User: What surface does the binder cover on this target, the DUF3558 domain-containing protein from Streptomyces smaragdinus?

The target's sequence is MAAVCLAALTLTACGADDSYTVPETICGLPVDPALVEPLLPEGGDLKVSAYGDPAADRNVQCVLSVDDEEAVRIVSSRHPERIADPVGASASMFDLRIWKPVPADLGERGAVASNGAIADVPCATDGAKYLTVRMELRWLHVPQKTPDKDYKPAVTEFTRAFTAAAAEKAGCPT

The starting binder, a 67-residue minibinder, is SETQKIIKREYKYLGEATKKAKALRDFVEKSKSLGDEERKLELKIIKQYLQELEDGLENLTKFAAKN

The two are predicted to dock like this:
Amino acid sequence: MAAVCLAALTLTACGADDSYTVPETICGLPVDPALVEPLLPEGGDLKVSAYGDPAADRNVQCVLSVDDEEAVRIVSSRHPERIADPVGASASMFDLRIWKPVPADLGERGAVASNGAIADVPCATDGAKYLTVRMELRWLHVPQKTPDKDYKPAVTEFTRAFTAAAAEKAGCPT
Amino acid sequence: SETQKIIKREYKYLGEATKKAKALRDFVEKSKSLGDEERKLELKIIKQYLQELEDGLENLTKFAAKN
Repeated sequence: MAAVCLAALTLTACGADDSYTVPETICGLPVDPALVEPLLPEGGDLKVSAYGDPAADRNVQCVLSVDDEEAVRIVSSRHPERIADPVGASASMFDLRIWKPVPADLGERGAVASNGAIADVPCATDGAKYLTVRMELRWLHVPQKTPDKDYKPAVTEFTRAFTAAAAEKAGCPT
Repeated sequence: SETQKIIKREYKYLGEATKKAKALRDFVEKSKSLGDEERKLELKIIKQYLQELEDGLENLTKFAAKN
């Protein structure tokens, strides 16, 4: 019984099998995996961890780890009062001033940098009026000045989709 | 276990974030260059952030209890 192995024996390109697949649900939220894939480092293992219930809890932490290293952190919070300066309040946490954030289409005071974004949208539901989403690319080096790539478009698109999914899951009216 | 290593990392993250927020609160409370209304606003922002961290710690603790 002769096997058809003539061409396959000369190829040893099996290294691609050590990559991971991004799930279609991220921390209980349906978000297109194609939006987060450009924001993740290469590696063999992706783990998604959620702390809190996006439907029920006012604070949810969502952590994506690649090969046991924190890669992306997303924190959503619902508030009865608007946070006065969400960009300034986050400056010490992921150094937004160093990365020079710019306004973004992520709510009235939304902003984006290559290392993260802040969304700030209305969310009038049971005791809350606002939803803030803070997204951080934790795997990037501590920047000296300018990152090697401009991640702002990809960060904006993912943060917008995540924020919309979180708002819908929490029952925020349109 | 790997789950317990992740939980320890998350407790470290929350602890460090809390420490930074408390240091910022102490700086704002002692600042001589802030007016009274500016100081009050900054402290309100820091209090809101500290509440977020406390909620996150509670949720992490619930997760840890299941693992």

Reply: Its two helices lie across the target's strands and nearby loops and reach a helix, a surface mixing charged, polar and hydrophobic side chains. All structures and outcomes here are computed, not measured.

User: Binder Glu52 hydrogen-bonds to target Ser77 and forms a salt bridge with Arg134. Will the target be bound less tightly after changing glutamate 52 to methionine?

Reply: No, about equally tightly, by prediction. Methionine rests against target Ser77 and Phe94, so hydrophobic contact may offset the lost polar bonds. Glutamate stays.

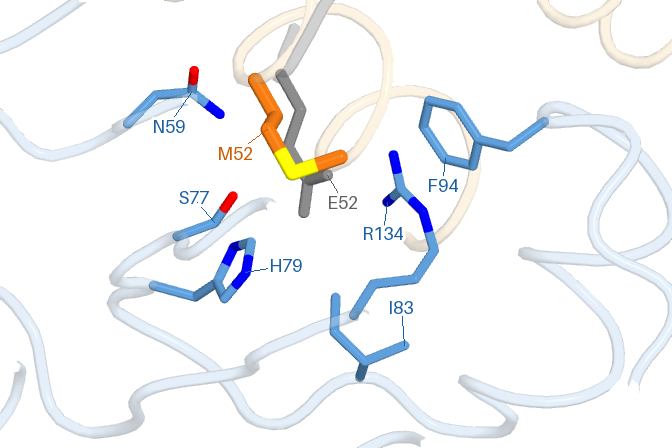
Glutamate 52 to methionine near target Ser77, Phe94 and Arg134, with the old side chain gray, the new one orange and target residues blue. Each close-up shows one of several predicted models, with close polar atoms joined by dashes; a bond that most other predictions lack is treated as absent in the text.

User: Binder Lys20 grazes target Ser92 and Met93. How does lysine 20 to proline change binding?

Reply: It sharply erodes predicted binding, leaving no reliable placement on the target. Proline lacks a backbone amide hydrogen and probably disrupts the first helix.

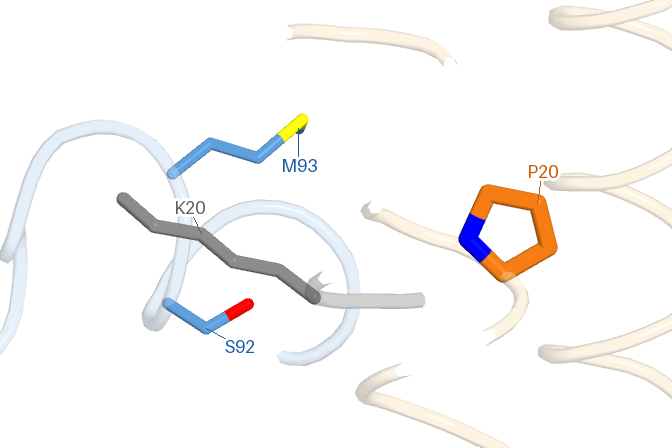
Lysine 20 to proline, overlaid on the earlier pose beside target Ser92 and Met93.

User: Back at binder Glu52, with its bonds to target Ser77 and Arg134, does glutamate 52 to tryptophan weaken the interaction?

Reply: Yes, severely in the prediction, and the binder finds no settled position. Since flexible methionine is tolerated, the rigid ring's bulk is a likelier cause than the lost charge.

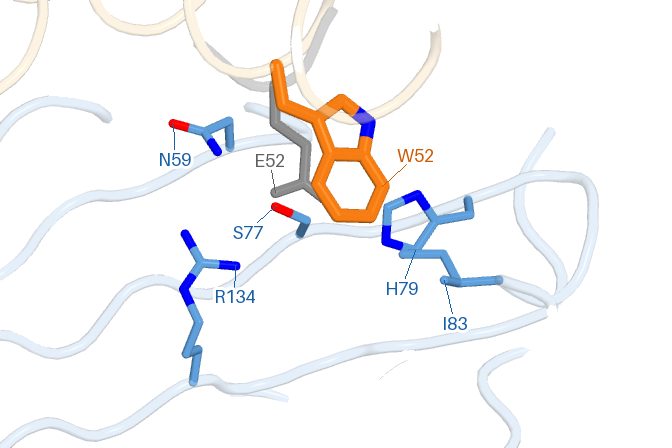
Glutamate 52 to tryptophan, overlaid on the earlier pose near target Ser77, His79 and Arg134.

User: Binder Lys44 forms a salt bridge with target Glu81. How does the lysine 44 to methionine design compare?

Reply: It is predicted to bind about as well. Methionine only brushes Glu81, while binder Lys20 gains a salt bridge to target Asp95. The original bridge seems dispensable, but lysine stays.

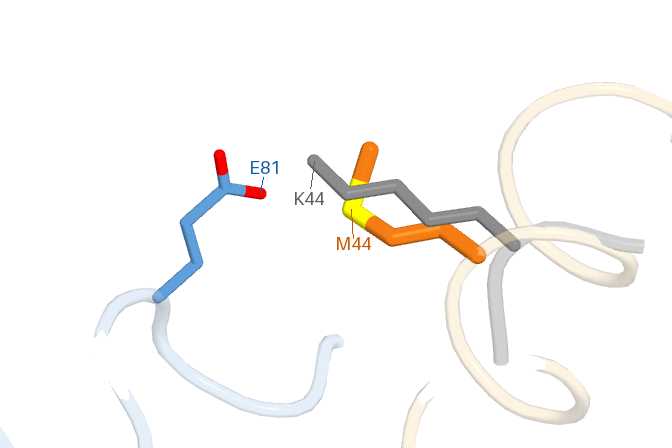
Lysine 44 to methionine beside target Glu81.

User: Binder Gly56 lies just within reach of target Asn59 and Gln61. Will glycine 56 to alanine loosen the hold?

Reply: No, the modelled hold is tighter. The new methyl group sits against Gln61, probably filling a small gap, and alanine also favors a helix more than glycine does. This becomes the working design.

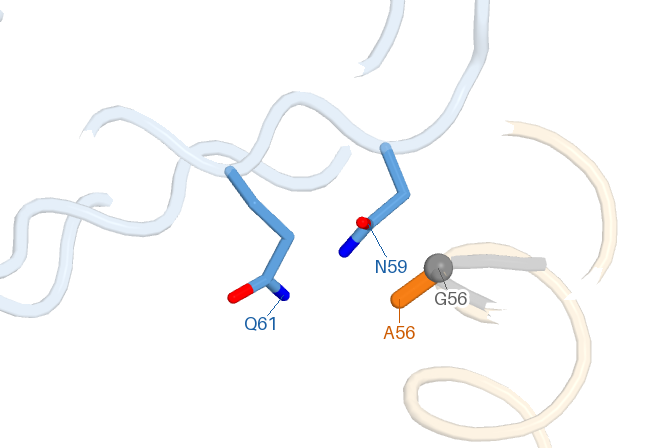
Glycine 56 to alanine near target Asn59 and Gln61.

User: With binder Ala56 against target Gln61, what does alanine 56 to leucine do?

Reply: It erodes predicted binding. Leucine meets target Asn59 and Val60 instead, and binder Lys44 and Ile45 lose contacts around target Ala84. The larger side chain may push the helix out of place, so alanine stays.

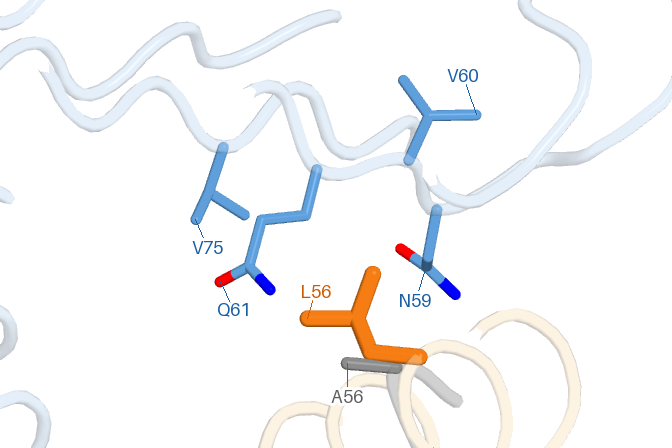
Alanine 56 to leucine among target Asn59, Val60, Gln61 and Val75.

User: Binder Glu2 pairs with target Lys47 but lies near the like-charged Asp68. Does glutamate 2 to methionine weaken the interaction?

Reply: Yes, the predicted interaction is far weaker, with no dependable arrangement of the two chains. The salt bridge may be worth more than any relief from repulsion.

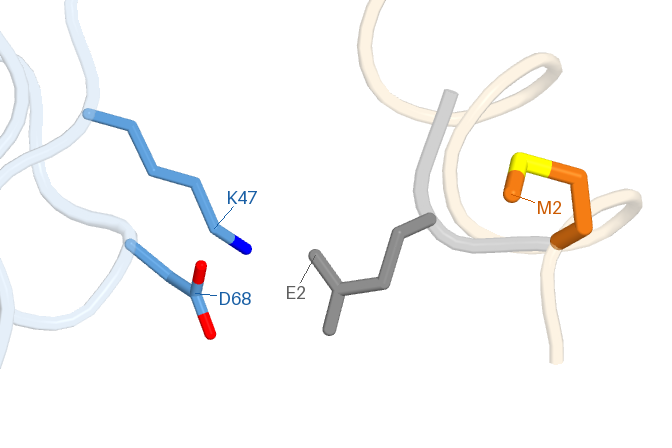
Glutamate 2 to methionine, overlaid on the earlier pose near target Lys47 and Asp68.

User: In the working design, binder Lys20 has no lasting contact with the target. How does lysine 20 to histidine compare?

Reply: It is expected to bind far more weakly, and its placement is uncertain. Lost contacts cannot explain that; perhaps lysine's charge or helix preference matters.

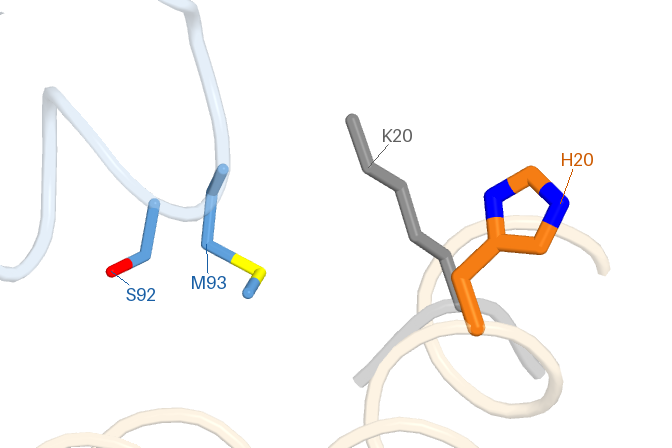
Lysine 20 to histidine, overlaid on the earlier pose near target Ser92 and Met93.

User: Will the target be bound less tightly if that same unengaged residue changes from lysine 20 to tryptophan?

Reply: Yes, much less tightly by prediction, with no convincing complex. Proline, histidine and tryptophan all replace a flexible, charged chain with a ring, which may suit this spot poorly.

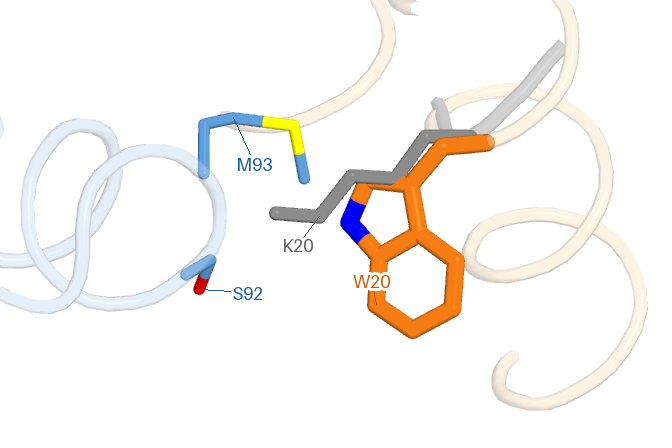
Lysine 20 to tryptophan, overlaid on the earlier pose near target Ser92 and Met93.

User: Binder Ala17 has no regular partner on the target. What is the effect of alanine 17 to glutamine?

Reply: It boosts predicted binding and joins the working design. Glutamine has no regular partner either. Binder Glu10 no longer sits near the like-charged target Glu70, but the contacts do not clearly explain the gain.

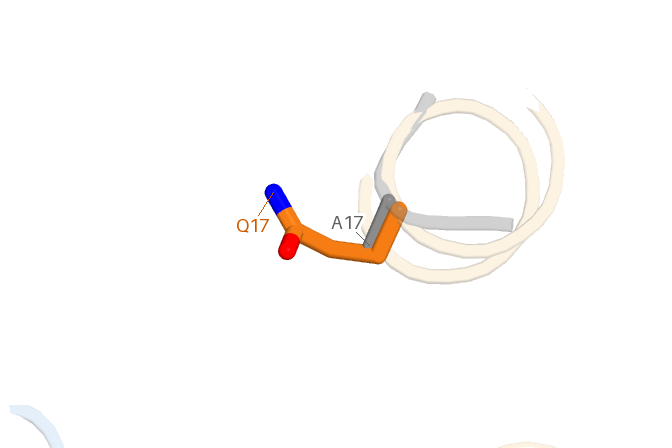
Alanine 17 to glutamine, with no target residue close enough to draw.

User: Binder Arg9 now only skims target Asp68. Does arginine 9 to lysine weaken the interaction?

Reply: No, the computed interaction is essentially unaffected. Lysine hydrogen-bonds to the Asp68 backbone, and either positive side chain seems to suit this acidic neighborhood. Arginine stays.

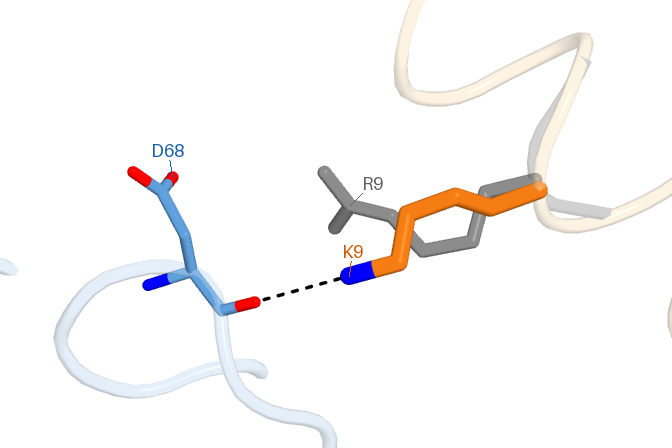
Arginine 9 to lysine beside target Asp68.

User: Binder Ala56 still touches target Gln61. How does alanine 56 to aspartate compare with the working design?

Reply: Predicted binding is far weaker, without a trustworthy docking. Aspartate is a poor helix former and probably puts a charge into a cramped space. As with leucine, there seems little room beyond a methyl group.

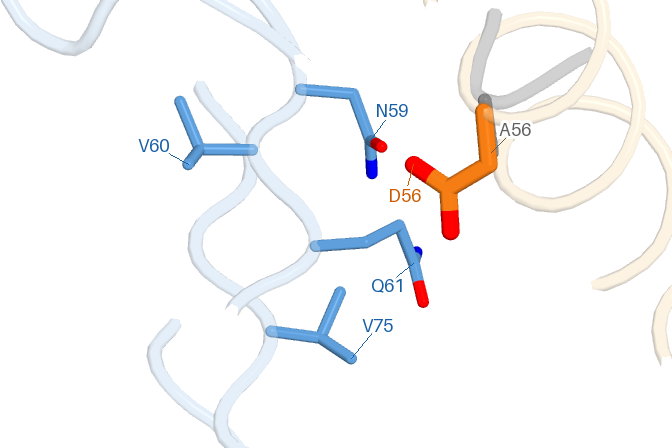
Alanine 56 to aspartate, overlaid on the earlier pose among target Asn59, Val60, Gln61 and Val75.

User: Binder Lys44 has its salt bridge to target Glu81. Will lysine 44 to arginine loosen the hold?

Reply: No, the predicted hold is about the same. Arginine lies against target Ala84 instead, as does binder Ile45. Like methionine, it suggests that the bridge is optional. Lysine stays.

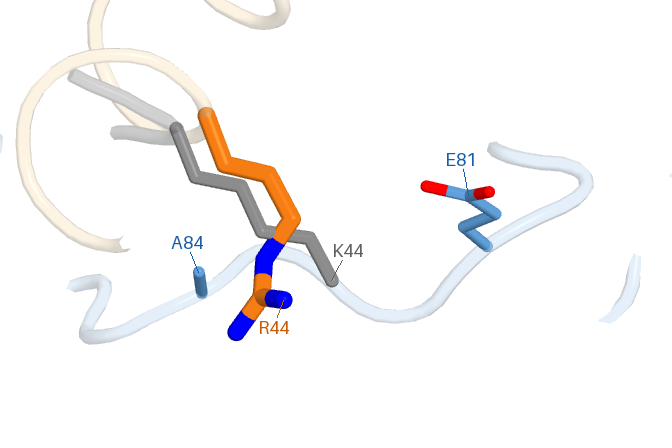
Lysine 44 to arginine near target Glu81 and Ala84.

User: Binder Glu2 remains paired with target Lys47 and close to Asp68. How does glutamate 2 to leucine change binding?

Reply: It greatly erodes modelled binding. Leucine and binder Lys5 touch Asp68, but the salt bridge is gone. Both hydrophobic replacements fare badly, which points to a need for the negative charge.

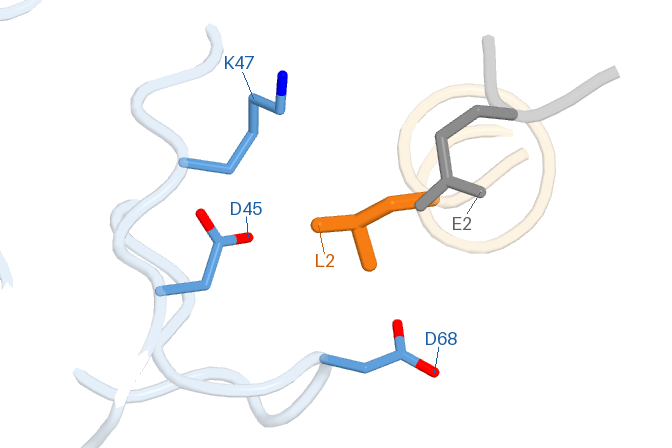
Glutamate 2 to leucine near target Asp45, Lys47 and Asp68.

User: Binder Gln48 lightly touches target Glu81 and Ile83. Does glutamine 48 to lysine weaken the interaction?

Reply: Yes, drastically in the prediction, and no clear binding position emerges. Such light contacts hardly explain it, though a positive charge may sit badly near target Arg82.

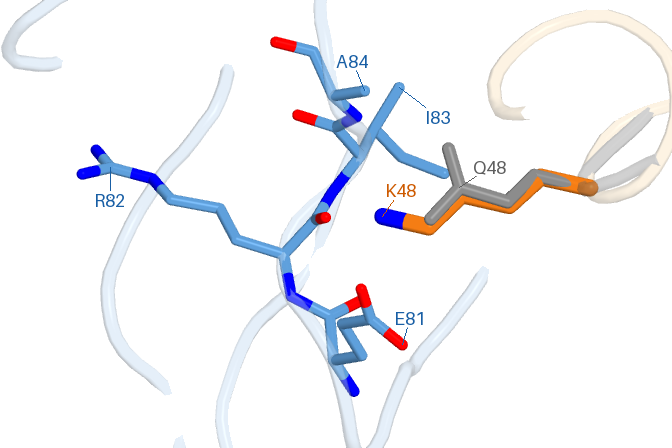
Glutamine 48 to lysine, overlaid on the earlier pose beside target Glu81, Arg82, Ile83 and Ala84.

User: Binder Asn59 touches target Gly52 and Asp57 and hydrogen-bonds to the backbone of the target's own Asn59. How does asparagine 59 to serine compare?

Reply: It is predicted to bind more tightly and becomes the working design. Serine keeps the backbone bond, while binder Ile6 reaches target Ser49 and binder Glu10 hydrogen-bonds to target Tyr51. The smaller side chain may let the binder settle better, although binder Lys44 loses its bridge and Ala56 leaves target Gln61.

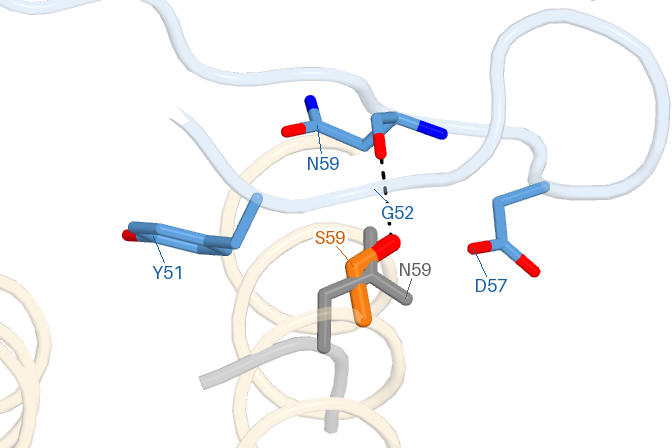
Binder asparagine 59 to serine near target Tyr51, Gly52, Asp57 and Asn59.

User: Binder Ile46 rests against target Ser92. Will the target be bound less tightly after isoleucine 46 to glutamine?

Reply: Yes, far less tightly by prediction, with no well-defined complex. A polar side chain probably spoils hydrophobic packing against the target's helix or between the binder's own helices.

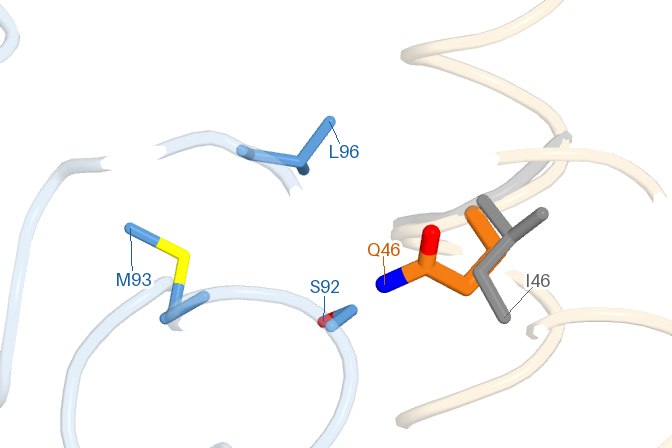
Isoleucine 46 to glutamine, overlaid on the earlier pose near target Ser92, Met93 and Leu96.

User: Which design is best overall, and what does this target want?

Reply: The best combines glycine 56 to alanine, alanine 17 to glutamine and asparagine 59 to serine. Its interface is confidently modelled, and its predicted binding is far better than the starting design's.

Its sequence is SETQKIIKREYKYLGEQTKKAKALRDFVEKSKSLGDEERKLELKIIKQYLQELEDALESLTKFAAKN

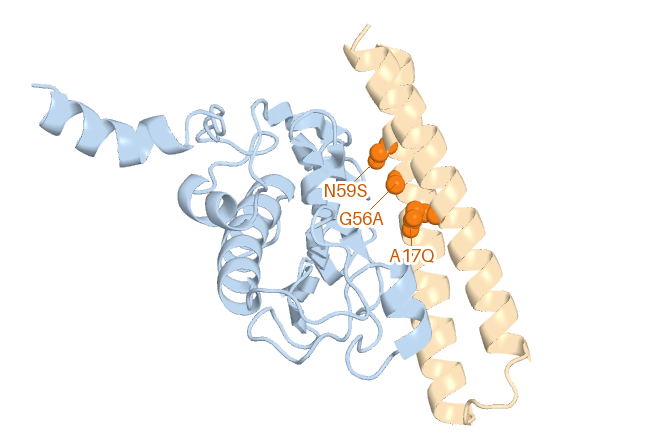
The final complex, with the target pale blue, the binder pale orange and the changed side chains as orange spheres.

On the binder's first helix, the predictions favor a negative charge at position 2 for target Lys47, a retained Lys20, and Gln17, though why those last two help is unclear. On the second, they favor hydrophobic Ile46 against target Ser92, neutral Gln48 hydrogen-bonding to the backbone of target Arg82 and Ala84, and small Ala56 and Ser59 beside target Asn59. Position 52 accepts glutamate, pairing with target Arg134, or methionine, while positions 9 and 44 tolerate the long side chains tried.

Other modelled contacts are untested by changes: binder Glu10 pairs with target Arg73, binder Leu60 and Phe63 cover target Tyr51, and binder Tyr49 meets target Leu96.

The predictions argue against hydrophobic residues at binder position 2, rings at 20, glutamine at 46, lysine at 48, tryptophan at 52, and bulk or negative charge at 56.